The starting design is a 115-residue nanobody set against a helical surface of a pentatricopeptide repeat-containing protein from Trapa. Every structure and binding effect described here is computed, not measured.

Target sequence: MYASCLSSAESDSFIDLPDCKHDPVRSVFKKMPKRNVVAWNTLITWYVRTERYTKTISQFRMMIKTVIKPSPVSFINVFPAVSGVGRIKLANYLYGLVLKLGHDFVGDLYIISSTIVMYAELGCLDIARKIFELWRSTRKF

Starting nanobody: QVQLVESGGGLVQAGGSLRLSCAASGFILSIGYNAWYRQAPGKEREWVAAIQGLSGETKYADSVKGRFTISRDNAKNTVYLQMNSLKPEDTAVYYCYVKGFREYWGQGTQVTVSA

Numbering runs sequentially along each chain, without an antibody scheme. In the binder's CDR1 loop, Phe27, Ile28 and Ile31 cover a largely nonpolar target patch that includes Val117, Leu125 and Phe132. Leu54 of CDR2 rests on the target's Leu109 and Trp135. In CDR3, Phe101 lies between helices and joins Arg102 and Tyr104 in hydrogen bonding to the target's Glu121. This design is the first lead.

## Candidate 1: position 54

With leucine 54 changed to phenylalanine, predicted affinity falls. The ring keeps the target's Trp135 but leaves Leu109 for Ser113 and Phe132, while the binder's Phe27, Phe101 and Arg102 each lose some packing. The added bulk may disturb how the other loops sit.

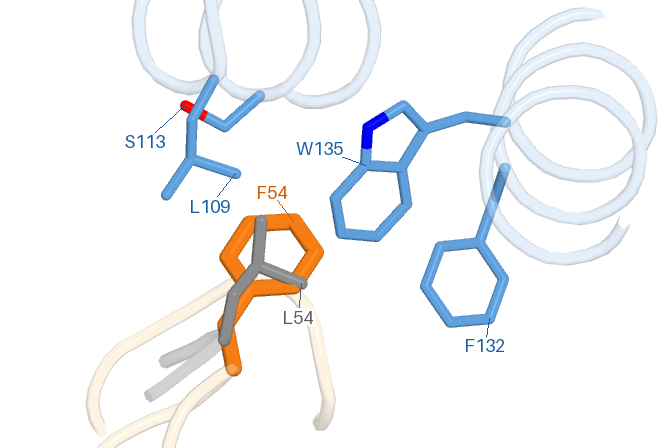
Leucine 54 to phenylalanine, with the old side chain gray, the new one orange, and target residues Leu109, Ser113, Phe132 and Trp135 blue. These views use one predicted model apiece and draw its polar contacts as dashes; some don't hold up in repeat predictions, and the text doesn't count them.

## Candidate 2: positions 26 and 102

The variant combining glycine 26 to valine and arginine 102 to histidine is predicted to bind more weakly than the current lead. Val26 meets the target's Leu125, and His102 trades a salt bridge with target Glu121 for hydrogen bonds to Ser83 and the Pro80 backbone. The binder's Ile28 also loses packing. Either substitution could be responsible.

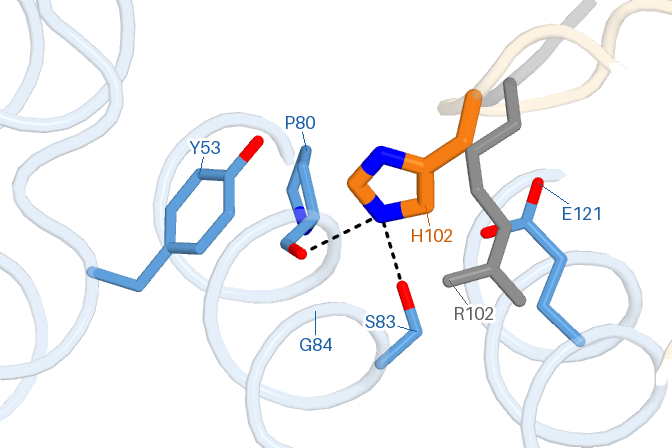
Arginine 102 to histidine, with target Tyr53, Pro80, Ser83 and Glu121.

## Candidate 3: position 28

Isoleucine 28 to methionine gives a predicted loss of affinity. Methionine retains the target's Ala128 and Arg129 and reaches Phe132, but gives up Leu125. A branched, less flexible side chain may fit this patch better.

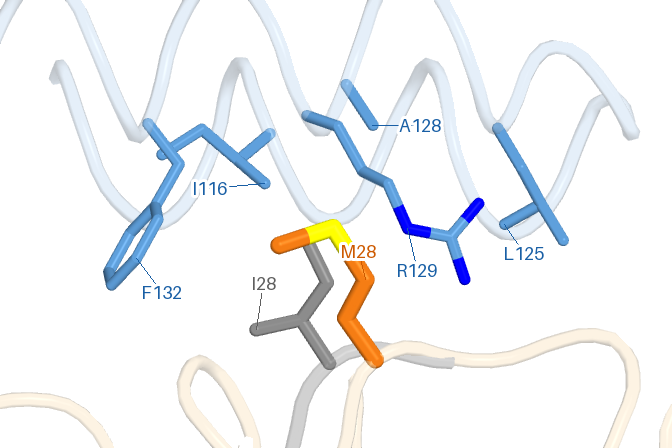
Isoleucine 28 to methionine, with target Leu125, Ala128, Arg129 and Phe132.

## Candidate 4: position 31

The substitution is isoleucine 31 to valine, and the modelled hold on the target tightens. One carbon smaller, valine stays against target Ile116 and Val117 but releases Phe132, which the binder's Leu54 now touches. The trimming may let neighboring loops settle more comfortably. This candidate becomes the current lead.

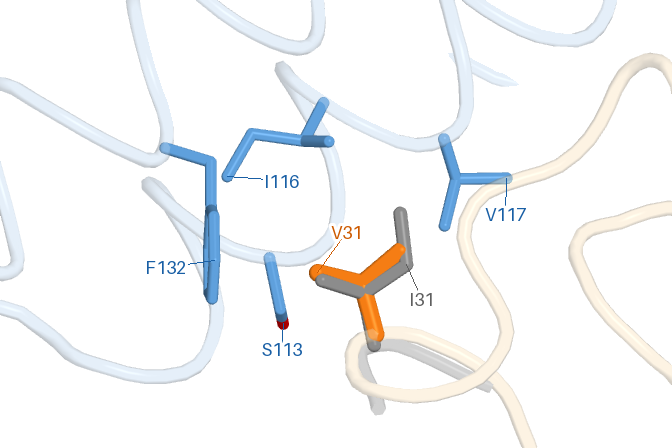
Isoleucine 31 to valine, with target Ser113, Ile116, Val117 and Phe132.

## Candidate 5: position 102

Arginine 102 to glutamine takes predicted binding far below the current lead's. Arginine lies against the target's Glu121 and bonds to it through the backbone, whereas glutamine only grazes target Thr138 as the binder shifts. Losing a positive charge beside the glutamate plausibly unsettles CDR3.

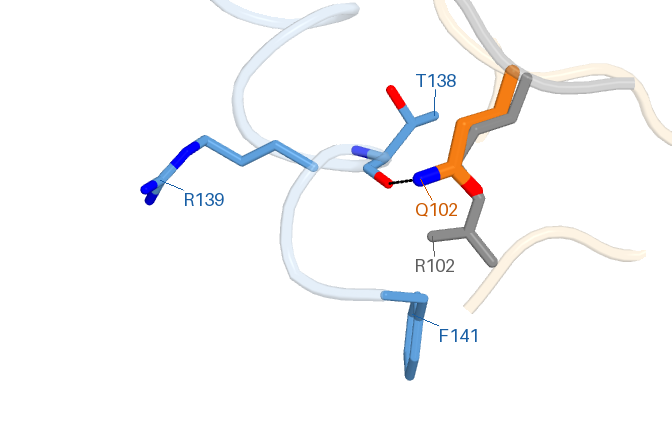
Arginine 102 to glutamine, with the old binder overlaid on the new pose near target Thr138, Arg139 and Phe141.

## Candidate 6: positions 32 and 58

With glycine 32 to alanine and threonine 58 to isoleucine introduced, predicted affinity rises. Neither position makes lasting contact with the target, before or after, yet the binder's Ile28 gains target Phe132 and its Val31 gains target Ser113. An indirect effect on loop shape is possible, though neither substitution can be credited alone. Both join Val31 in the current lead.

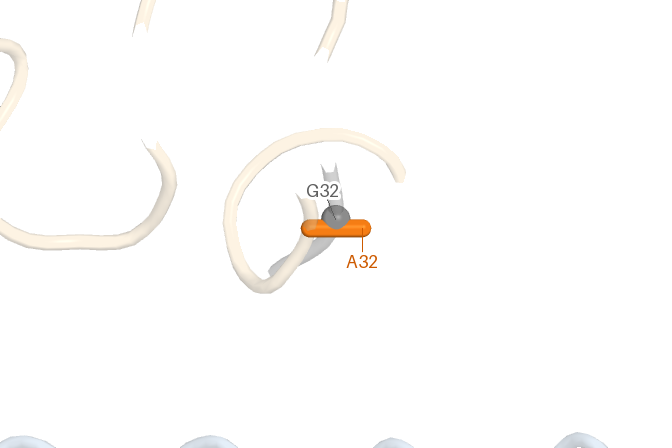
Glycine 32 to alanine, with no target residue near enough to show.

## Candidate 7: position 101

The phenylalanine 101 to asparagine variant is expected to bind far more weakly than the current lead. Asparagine adds hydrogen bonds to the target's Ser83 and Glu121 but no longer reaches Phe79, Ser114 or Met118. The new polar bonds apparently cannot replace the burial of a broad aromatic ring.

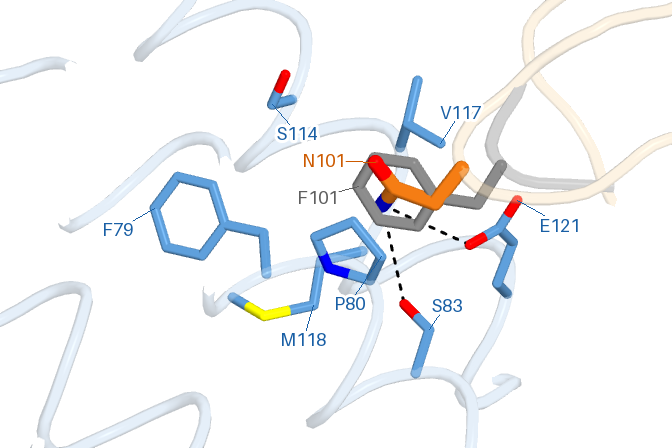
Phenylalanine 101 to asparagine, with target Phe79, Ser83, Ser114, Met118 and Glu121.

## Candidate 8: position 52

Glutamine 52 to isoleucine brings a large predicted loss of affinity. The glutamine has no persistent partner on the target, and the variant cannot be placed reliably, so contacts do not explain the result.

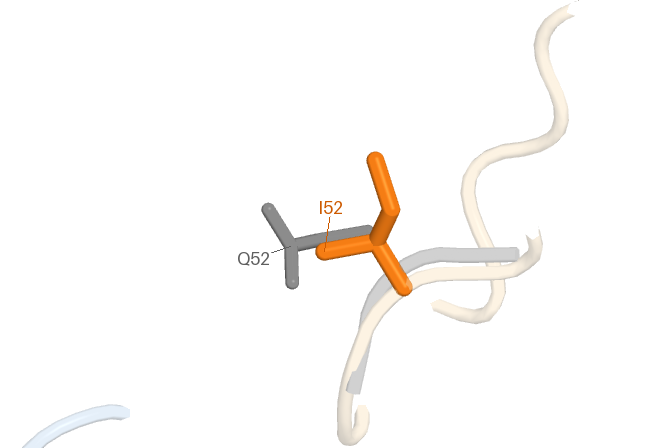
Glutamine 52 to isoleucine, overlaid on the earlier pose, with no target residue near enough to show.

## Candidate 9: positions 54 and 104

The substitutions are leucine 54 to tyrosine and tyrosine 104 to asparagine, and the computed hold is much looser. Tyr54 gains a hydrogen bond to the target's Arg139 but leaves Ser113. The shorter Asn104 loses both packing and hydrogen bonding with target Glu121. That loss may outweigh the new bond, though a ring at 54 could carry its own cost.

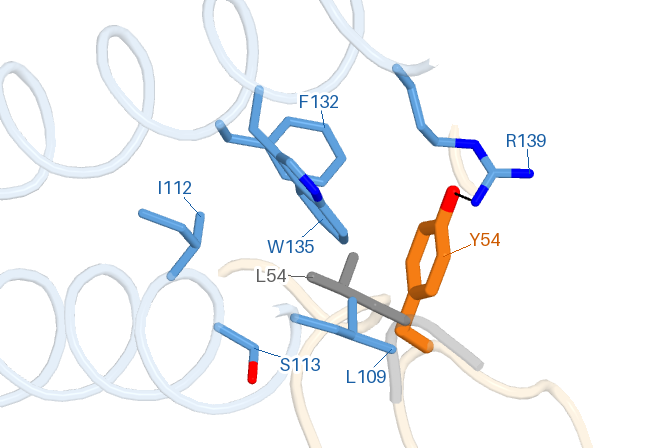
Leucine 54 to tyrosine, with target Leu109, Ser113, Trp135 and Arg139.

## Candidate 10: positions 28 and 104

Isoleucine 28 to glutamate with tyrosine 104 to asparagine sends predicted binding sharply down. The binder adopts a different pose, with Glu28 against target Lys130 instead of the patch around Leu125, and Asn104 disengaged. Burying a charge on that patch would probably be costly, and the tyrosine's bond to target Glu121 is gone too.

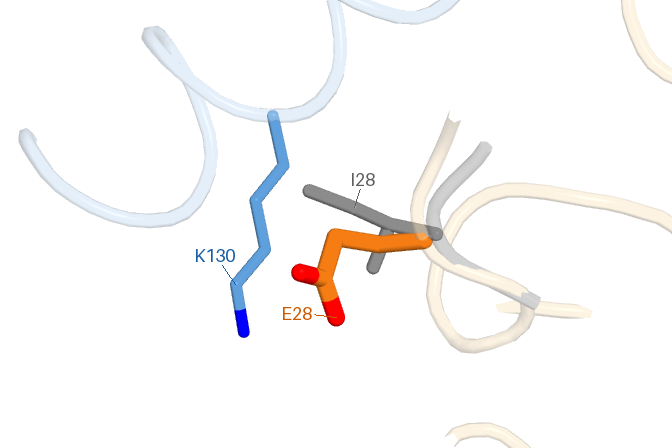
Isoleucine 28 to glutamate, with the old binder overlaid on the new pose near target Lys130.

## Candidate 11: positions 101 and 104

With phenylalanine 101 to asparagine and tyrosine 104 to phenylalanine introduced, predicted affinity falls steeply. No dependable pose emerges, so the new contacts are unknown. The first substitution is already unfavorable alone, and the second removes the hydroxyl available to bond with target Glu121.

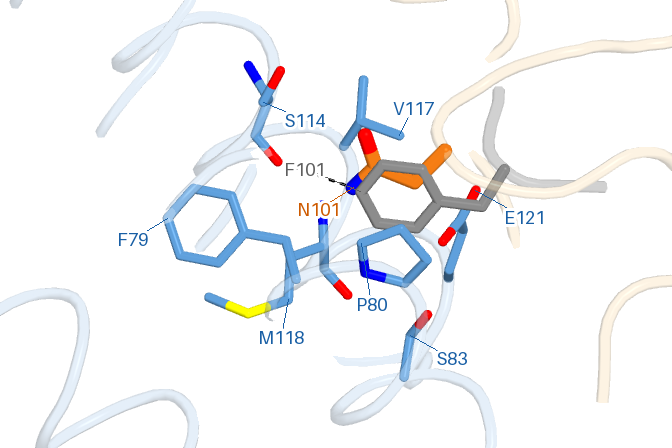
Phenylalanine 101 to asparagine, with target Phe79, Pro80, Val117 and Glu121.

## Candidate 12: positions 31 and 32

The variant returning valine 31 to isoleucine and alanine 32 to glycine is predicted to bind much more weakly than the current lead. Position 31 exchanges target Ser113 for Val117, position 32 stays out of contact, and the binder's Ile28 and Ser30 both lose target Phe132. Only Ile58 now differs from the start, and alone it appears unable to sustain the lead's advantage.

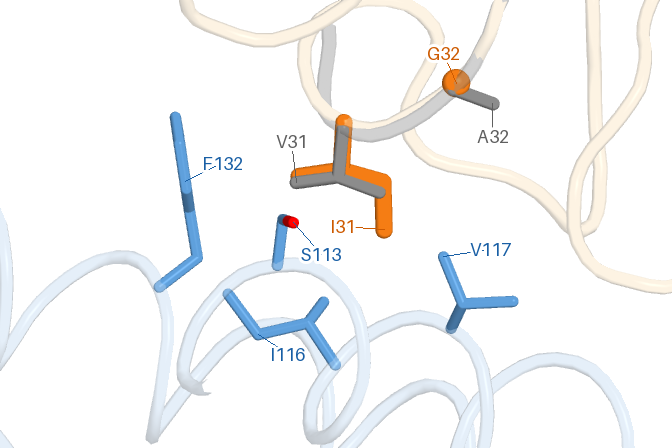
Valine 31 to isoleucine and alanine 32 to glycine, with target Ser113, Ile116, Val117 and Phe132.

## Candidate 13: positions 27 and 104

Phenylalanine 27 to leucine plus tyrosine 104 to arginine yields a large loss in computed affinity. Where Phe27 covers target Val117, Ala120 and Glu121, leucine merely brushes Leu125. Arg104 forms no stable contact with target Glu121 despite the complementary charge. Both rings may supply a shape that their replacements lack.

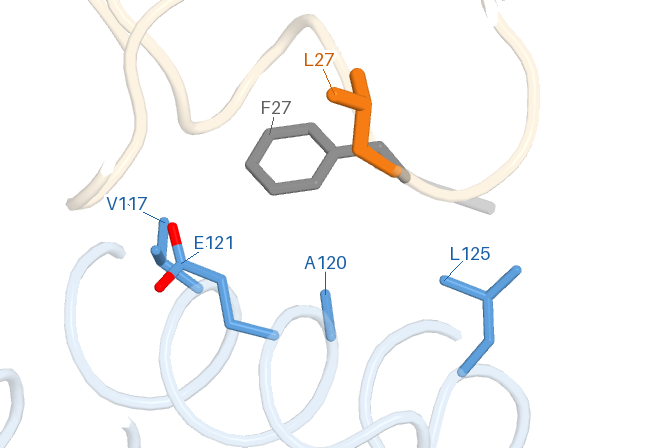
Phenylalanine 27 to leucine, with target Val117, Ala120, Glu121 and Leu125.

## Candidate 14: positions 28 and 54

The substitutions are isoleucine 28 to glutamate and leucine 54 to methionine, and the modelled hold loosens greatly. In a different pose, Glu28 again meets target Lys130, while position 54 leaves the target's Trp135 patch for Asn92, Tyr95 and Ile127. Both Glu28 variants relocate, which implicates the charge without isolating it.

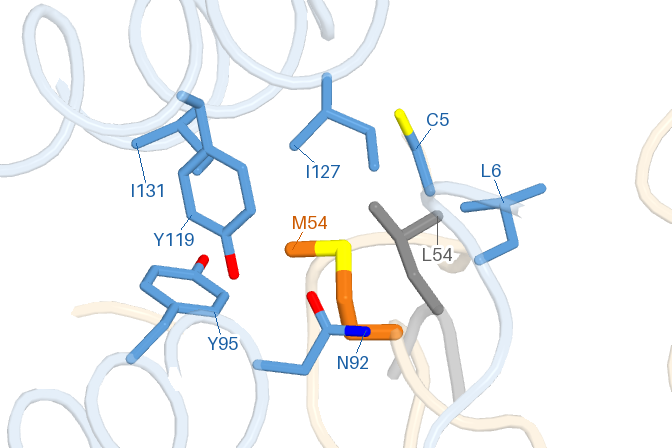
Leucine 54 to methionine, with the old binder overlaid on the new pose near target Asn92, Tyr95 and Ile127.

## Candidate 15: positions 26 and 104

Glycine 26 to alanine with tyrosine 104 to alanine leaves predicted binding far below the current lead's. The binder sits differently: position 26, formerly skimming target Ala120 and Leu125, now touches Phe141 and bonds through its backbone to Ser137. Ala104 loses target Glu121, which probably contributes to the decline.

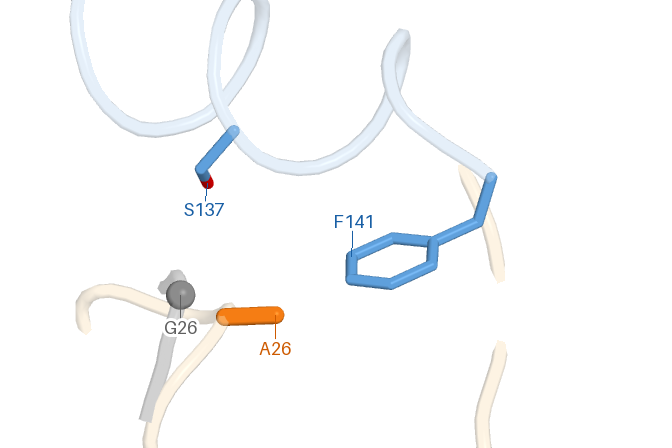
Glycine 26 to alanine, with the old binder overlaid on the new pose near target Ser137 and Phe141.

## Candidate 16: position 27

With phenylalanine 27 changed to arginine, expected affinity drops heavily. Arginine leaves the target's Val117, Ala120 and Glu121 for Arg129, Phe132 and a salt bridge with Glu133. The pose moves, and the binder's Ile28 loses most of its packing. The ion pair seems poor compensation for the nonpolar fit.

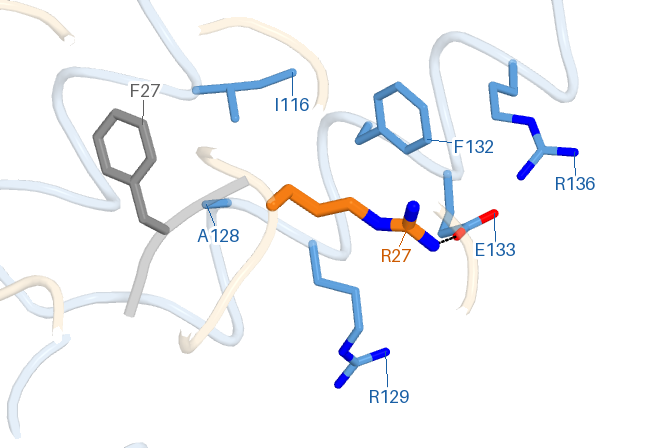
Phenylalanine 27 to arginine, with the old binder overlaid on the new pose near target Arg129, Phe132 and Glu133.

## Candidate 17: positions 28 and 54

The variant pairing isoleucine 28 to threonine with leucine 54 to phenylalanine is predicted to bind far more weakly than the current lead. As the binder shifts, Thr28 makes a backbone hydrogen bond with target Ala120 but loses Arg129 and Phe132. Phe54 again abandons target Leu109. Reduced nonpolar surface at 28 may compound the bulk at 54.

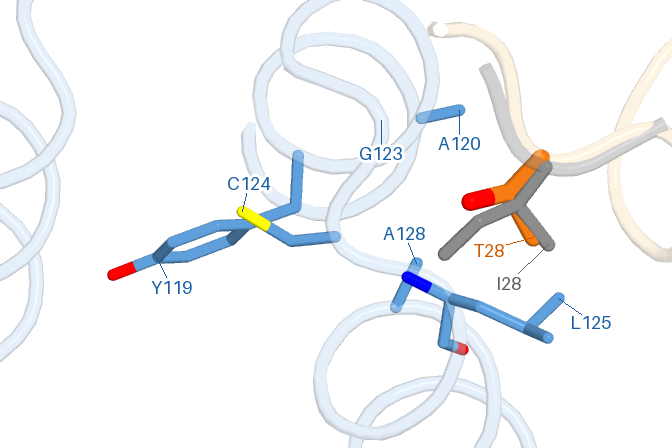
Isoleucine 28 to threonine, with the old binder overlaid on the new pose near target Ala120, Leu125 and Ala128.

## Candidate 18: positions 27 and 54

Phenylalanine 27 to tyrosine plus leucine 54 to isoleucine gives a predicted loss of affinity. Ile54 keeps leucine's partners. Tyr27 leaves target Val117 and hydrogen bonds to Glu121, while the binder's Tyr104 loses its own bond to that glutamate. The two tyrosines may compete, although a cost from Ile54 cannot be excluded.

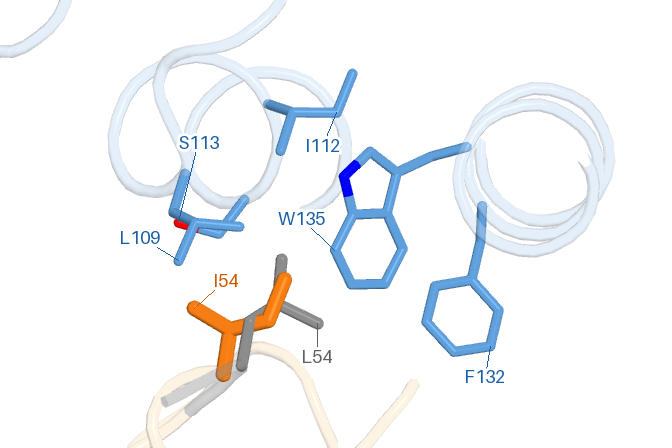
Leucine 54 to isoleucine, with target Leu109, Ser113 and Trp135.

## The resulting design

The best design by prediction is candidate 6, carrying isoleucine 31 to valine, glycine 32 to alanine and threonine 58 to isoleucine. Its interface is modelled with confidence.

Final sequence: QVQLVESGGGLVQAGGSLRLSCAASGFILSVAYNAWYRQAPGKEREWVAAIQGLSGEIKYADSVKGRFTISRDNAKNTVYLQMNSLKPEDTAVYYCYVKGFREYWGQGTQVTVSA

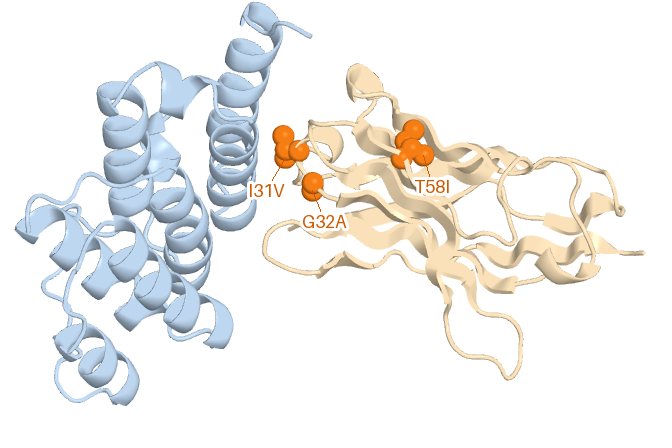
The final complex, with the target pale blue, the binder pale orange, and side chains that differ from the start as orange spheres.

The predictions favor a binder that covers the target's nonpolar helical faces while surrounding its Glu121 with polar partners. In CDR3, that means phenylalanine at 101 for broad packing, arginine at 102 beside the glutamate, and probably tyrosine at 104, although that position changes only alongside others.

In CDR1, the preference is for phenylalanine at 27, a branched hydrophobic isoleucine at 28, and the smaller valine at 31. In CDR2, leucine at 54 spans target Leu109 and Trp135, and no variant replacing it does better. Away from direct contact, the binder's Ala32 and Ile58 are favored as a pair, and its Gln52 is preferred to isoleucine.

The predictions argue against charge at binder positions 27 and 28, aromatic bulk at 54, and a small polar residue at 101. On this surface, they do not reward a new hydrogen bond or salt bridge that comes at the expense of established packing.